# Substitutions in a minibinder against a Candidatus Rhodobacter lobularis outer membrane protein

The target is an outer membrane protein from Candidatus Rhodobacter lobularis.

Target sequence: MLGAFSGGADAQGQLTVTGEGAVQAAPDMATITVGVVSQEPTAAAALGETSASTGALLTLLSEIGIEQADMQTSNLQLSPVWDQRNSGSREQPGIVAYRASNNVTLRVRVLGDLGAILDDVVQSGATQFNGLVFGLQEPQPAQDAARAAAVGDALRKAALYAEAAGVSLGPILAINEGGVATPRPVEMAQFAARSGPVPIAQGELNITAQVTVVFEISGQ

Starting binder sequence: PEEELRELREALEKGLDEAERRGMGPGARVPVSVKTPDFEIDLEFIVREDGSLEIPMKLKAKSPEVKKRVLNTLVDVAMEFFERNH

The two are predicted to dock like this:
Amino acid sequence: MLGAFSGGADAQGQLTVTGEGAVQAAPDMATITVGVVSQEPTAAAALGETSASTGALLTLLSEIGIEQADMQTSNLQLSPVWDQRNSGSREQPGIVAYRASNNVTLRVRVLGDLGAILDDVVQSGATQFNGLVFGLQEPQPAQDAARAAAVGDALRKAALYAEAAGVSLGPILAINEGGVATPRPVEMAQFAARSGPVPIAQGELNITAQVTVVFEISGQ
Amino acid sequence: PEEELRELREALEKGLDEAERRGMGPGARVPVSVKTPDFEIDLEFIVREDGSLEIPMKLKAKSPEVKKRVLNTLVDVAMEFFERNH
């Protein structure tokens, strides 16, 4: 009876590659954030005036064609306004008014209308413009294209490495979406000295993806 | 007034060019501040993680008409920046 022979030469290597993909896209939507602010002698008056002004703004937005799904209100706040006089008096500062505020966020799906919509919002009264965001109505197709490009980049690099090292590139063992799973604070993301995706170079949004792919490799 | 808006346009264009030159990644911030007799605006150009351009701002203006002109200048500069020919 011949014994089974088990070879010990089944060691296989791995090749880990990070692929990066990017897609440029012109924005087709803008989001406007507007603050509605009132200051009144009483808290009830400040809240009432802010509510009335917010309602009037939402009605205006509806009248100019903004859909209800494209409007949101948030962040109602009420705060006292303290006496700022420095008279040399020993009296403690007192409340002289109340300030109420509310944010209205609206989506503009036709960028050609953005200027006219801003004009109408300015005409509506005591509003603060807090921000403007340019983006895509449907970001998923661009994100998916960037992901596919990232995988293609990883495959290209893996083939180059395997050829240069004189090894055979085997099957994919793992695909990990994104970079290292380490949350980064916003402040760290502000340092653009890192190697990273290509920035906006042609006046377009730059949608990026990163993937880490692990391949089996084998000698000769 | 027209000179003030030209100053604003130049500052905005410079800020967007600086953002592009820095190789904007997510969270990159480029501040722009313009103060004139008719208006004051402080803003930042920020690239979000999803690639969108966010522009938080504070704007003070003498009149609603000045406010409109400032906002339209910002929109025009931003739209020109996003065109491929620029």

All structures here are computer models, and every effect on binding is predicted from them rather than measured.

## E54Q

The first mutant, E54Q, is predicted to be tolerated. Position 54, on the binder's third strand, rests against target V133 as either glutamate or glutamine. The two are nearly the same shape, so the contact probably depends little on charge. The starting sequence remains the working design.

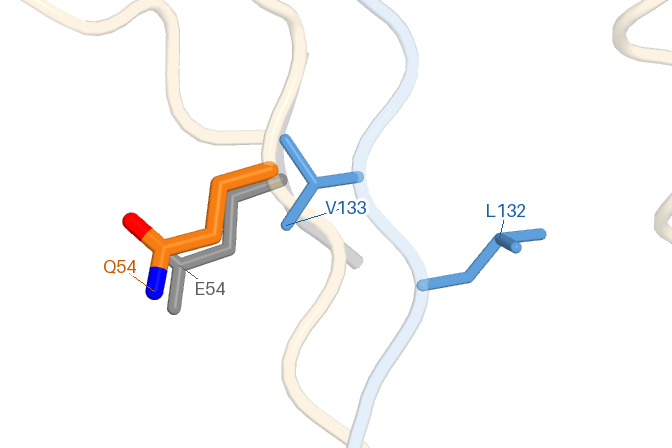
E54Q beside target L132 and V133, with the old side chain gray, the new one orange and target residues blue. Only one of the repeated predictions is pictured each time, with dashes for its possible hydrogen bonds; only those that persist from model to model count as bonds in the text.

## P64I

P64I is predicted to be damaging. Both residues, in the binder's second helix, only graze target V122 and Q123, but the mutant sits differently and binder K67 loses its packing against target F129. Proline's constraint on the backbone may help position this helix. The working design keeps P64.

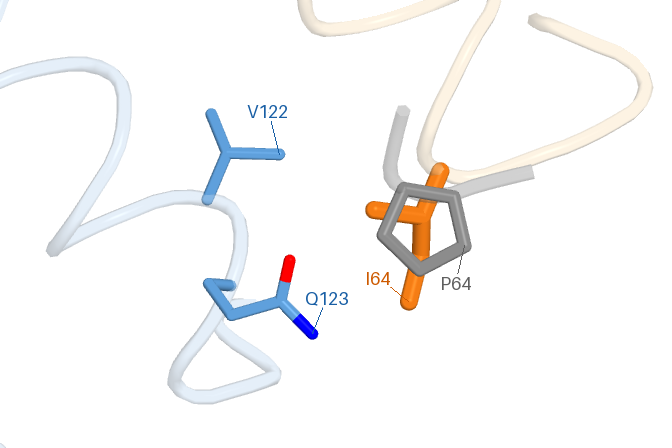
P64I with target V122 and Q123.

## G25L and R84T

Together, G25L and R84T are predicted to be strongly advantageous. On the binder's first strand, G25 has no consistent partner, whereas leucine brushes target N206 and T208. Late in the second helix, R84 lightly contacts target Q202 and E204, and threonine is similarly peripheral, near A201, Q202 and G203.

Elsewhere, the backbone of binder G23 gains a hydrogen bond to target N206, while binder E20 leaves target A201. The new bond may contribute, but the benefit cannot be assigned to either substitution alone. This mutant becomes the working design.

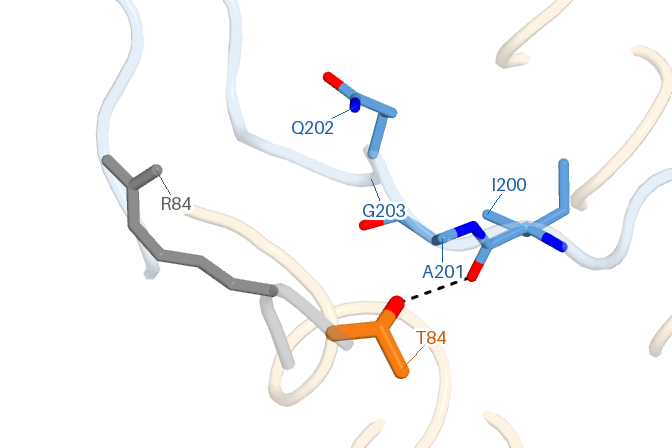
R84T near target I200, A201, Q202 and G203, with the old binder laid onto the new pose.

## R48Y and I55W

Pairing R48Y with I55W is predicted to be severely damaging. In the working design, R48 on the second strand lies against target V133. I55, on the third, hydrogen-bonds backbone to backbone with target L132 and fits its side chain against L132 and F134.

The mutant cannot be placed reliably, so its contacts are unknown. Tryptophan may be too bulky for the strand pairing, though tyrosine could also be responsible. Neither is kept.

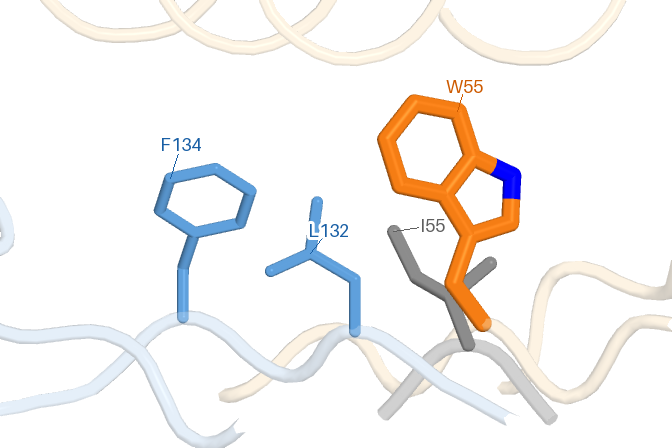
I55W with target L132 and F134.

## E20R and K67Q

The prediction for E20R with K67Q is heavily damaging. E20, in the binder's first helix, lies against target I200 and Q202; arginine reverses the charge and only skims Q202. K67, in the second helix, lays its chain across target V122 and F129 and hydrogen-bonds to the backbone of T127. The shorter glutamine makes only glancing contacts there.

Both sites loosen, so either could account for the loss. The working design is unchanged.

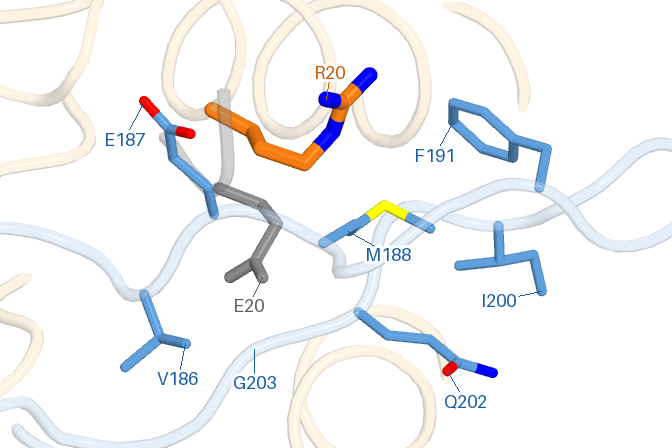
E20R with target V186, E187, M188, F191, I200, Q202 and G203.

## A78W and N85R

A78W combined with N85R is predicted to be very damaging. Binder A78 faces target F134 from the second helix, while N85, in the binder's tail, has only slight contact with target Q202 and E204.

No dependable arrangement emerges for this mutant. A tryptophan where a methyl group already reaches the target plausibly causes crowding, but the arginine's share is unresolved. Both are dropped.

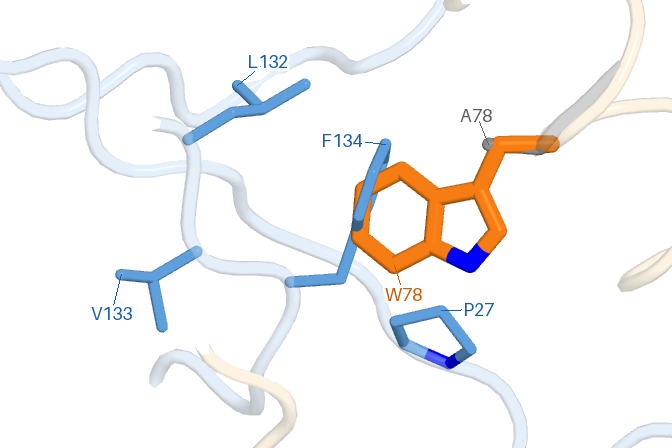
A78W near target P27, L132, V133 and F134, with the mutant laid onto the earlier design's pose.

## I55L and M57P

This mutant carries I55L and M57P, and is predicted to be highly damaging. Leucine preserves the third strand's backbone bond to target L132 and its packing with L132 and F134. Position 57 changes more: methionine covers target F129, N130 and G131 and pairs with the N130 backbone, whereas proline retains only the F129 contact. Binder K67 also loses its packing with target V122 and F129.

Proline has no amide hydrogen to donate and suits paired strands poorly, making it the likelier cause, although it is not tested alone. The pair is set aside.

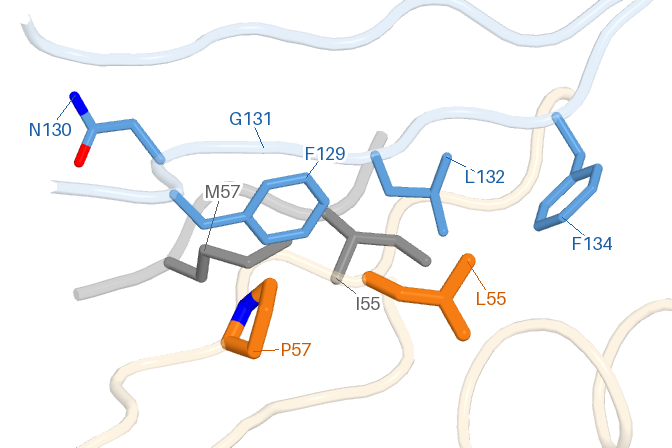
I55L and M57P with target F129, N130, G131, L132 and F134.

## I55V

On its own, I55V is predicted to be tolerated. Valine, like isoleucine, is β-branched and comfortable in a strand, and it keeps both the backbone bond to target L132 and the packing with L132 and F134. Binder P26 picks up target T208 and binder L53 picks up F134, without a clear net benefit. The working design retains I55.

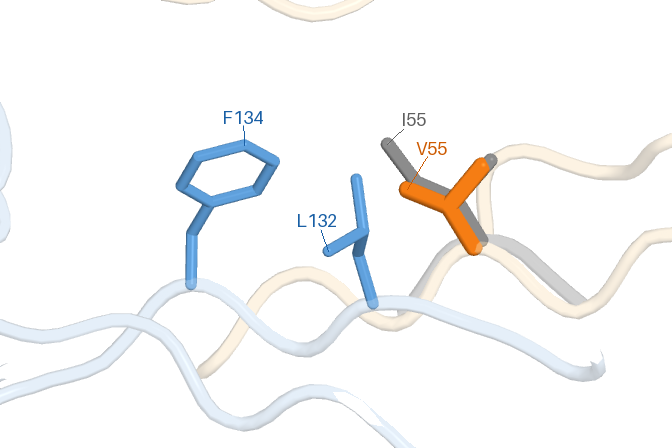
I55V with target L132 and F134.

## N72H

N72H is predicted to be advantageous. From the binder's second helix, asparagine hydrogen-bonds to D119 on a target helix. Histidine preserves that bond, adds one to the backbone of target G115, and settles against both residues.

Glycine leaves the helix surface open, which probably lets the ring approach closely while its nitrogens find polar partners. H72 joins L25 and T84 in the working design.

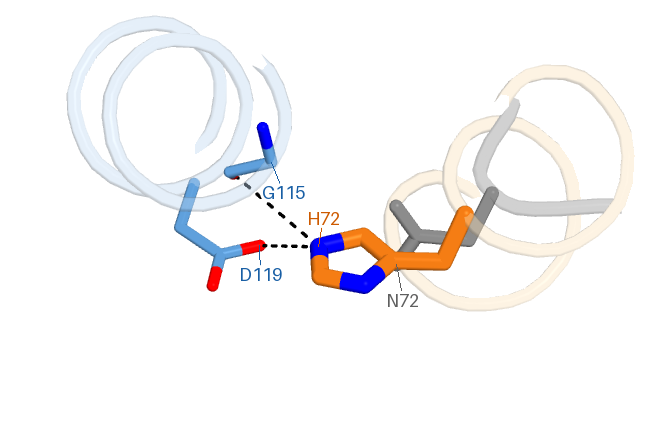
N72H with target G115 and D119.

## A78V

A tolerated change is predicted for A78V. Valine meets target F134 just as alanine does. Binder M57 gains contact with target L132, but binder F82 loses contact with F134. This face of the second helix seems to have room for a modestly larger side chain without profiting from it, and A78 stays.

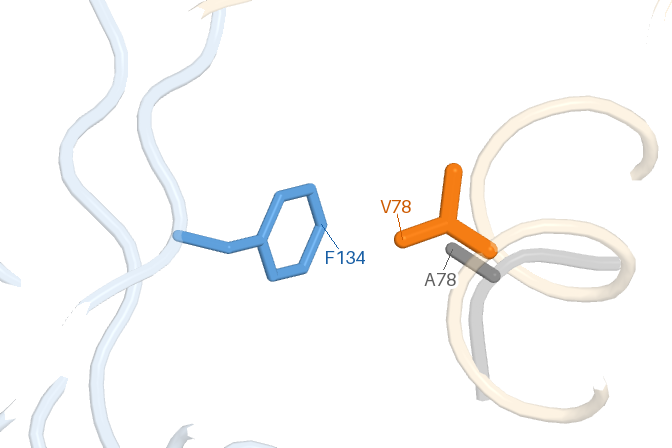
A78V with target F134.

## F81Y

F81Y is likewise predicted to be tolerated. Either ring, late in the binder's second helix, lies against G203 in a target loop. The added hydroxyl gains no hydrogen bond to the target, suggesting that the flat ring supplies the useful contact. The working design keeps F81.

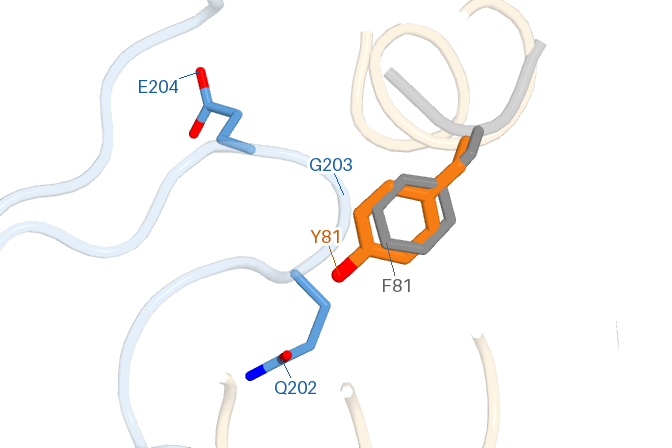
F81Y with target Q202, G203 and E204.

## R21K and R48E

R21K and R48E together are predicted to be severely damaging. Position 21, in the binder's first helix, has no persistent target contact as arginine or lysine. On the second strand, glutamate gives up the contact R48 makes with target V133. The bond from binder G23 to target N206 also disappears, and new packing of binder L53 with target F134 and binder M57 with target L132 does not compensate.

Shortening residue 48 and reversing its charge is the more suspicious change, but the two are not separated. Neither is carried forward.

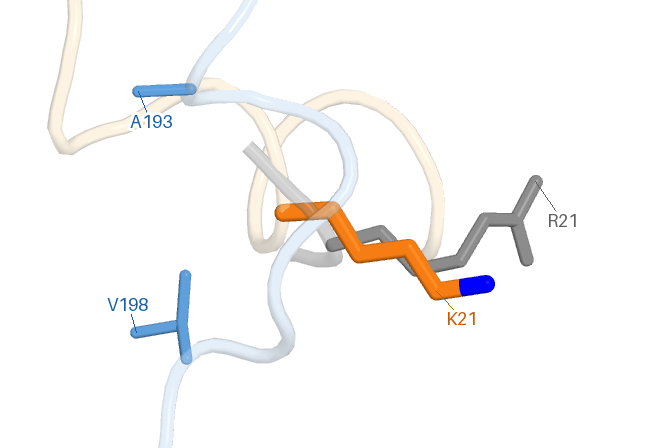
R21K with target A193 and V198.

## L71Q and F81Y

Combining L71Q with F81Y is predicted to be strongly damaging. Both second-helix positions keep their partners, 71 against target F129 and 81 against target G203. However, the binder shifts: its K67 slips off target V122, its K68 leaves D119 and V122, and its M79 reaches F134.

Because F81Y alone is tolerated in the same working design, the evidence points to L71Q. A polar amide is probably a poor replacement for leucine against an aromatic ring, even when it still touches. The mutant is discarded.

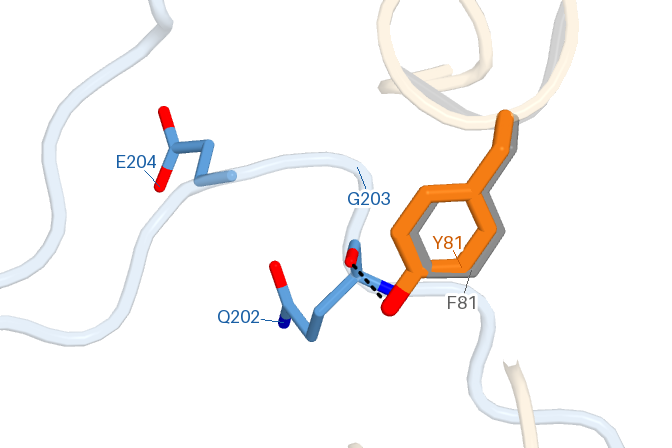
F81Y with target Q202, G203 and E204.

## R22L

The R22L mutant is predicted to be tolerated. Arginine in the binder's first helix only brushes target A189 and Q190, and leucine makes no lasting contact. That marginal interaction appears dispensable, but removing it brings no gain, so R22 remains.

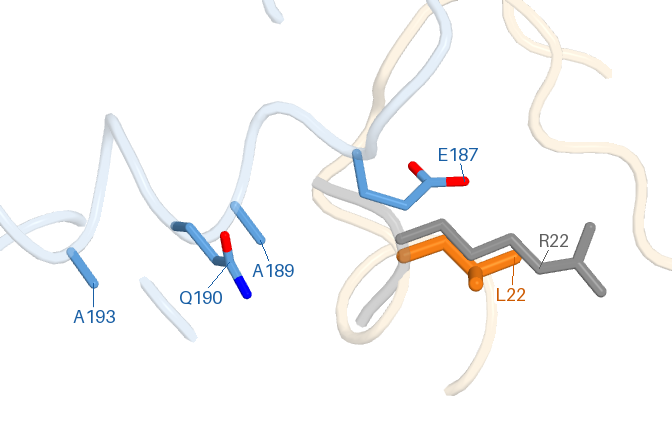
R22L with target E187, A189, Q190 and A193.

## L25G and F81W

L25G with F81W is predicted to be very damaging. Restoring glycine to the binder's first strand removes light contacts with target A189, N206 and T208. Tryptophan at 81 only grazes target Q202 and G203, where phenylalanine sits firmly against G203.

The binder moves, bringing its M79 to target F134 and breaking the bonds from its G23 to target N206 and its H72 to the target G115 backbone. The result fits a role for L25 in supporting G23, but the larger ring could equally displace the binder. The working design stands.

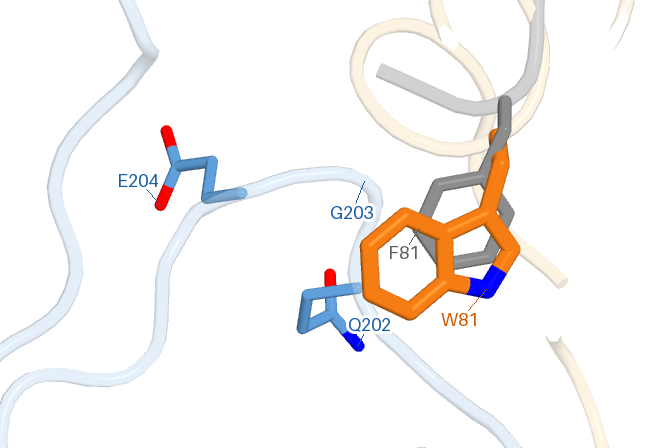
F81W with target Q202, G203 and E204.

## The design carrying G25L, N72H and R84T

The best design of the run carries these three substitutions. Its modelled interface is confident, and it is predicted to be strongly advantageous relative to the start.

Final binder sequence: PEEELRELREALEKGLDEAERRGMLPGARVPVSVKTPDFEIDLEFIVREDGSLEIPMKLKAKSPEVKKRVLHTLVDVAMEFFETNH

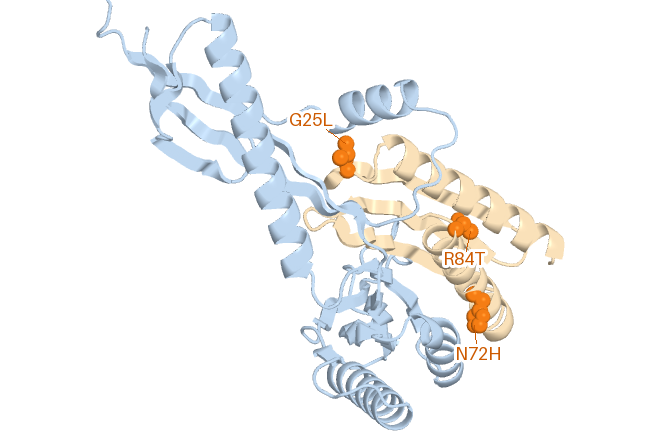
The final complex, with the target pale blue, the binder pale orange and side chains that differ from the start as orange spheres.

## What this target wants

The predictions favor a binder strand paired with the target strand, with binder L53, I55 and M57 bonding to the backbones of target F134, L132 and N130. Isoleucine or valine suits position 55, and glutamate or glutamine suits 54. Proline at 57 looks best avoided.

Alongside it, the binder's second helix supplies a hydrophobic face: L71 against target F129, V75 against L114, A78 against F134, M79 against L111, and F82 among P27, F134 and G203 to L205. The models favor a nonpolar residue at 71, a small one at 78, and phenylalanine or tyrosine at 81. On the polar side they favor H72, spanning target G115 and D119, with K67 reaching the target T127 backbone and P64 left in place.

At the edges, the predictions favor L25 and T84 as a pair, which come with the bond from binder G23 to target N206, and support keeping E20 and R48. Tryptophan at 55, 78 or 81, charge reversal at 20 or 48, and glutamine at 67 all occur in mutants predicted to be strongly damaging. Each comes with a second substitution, so these are cautions rather than individually established effects.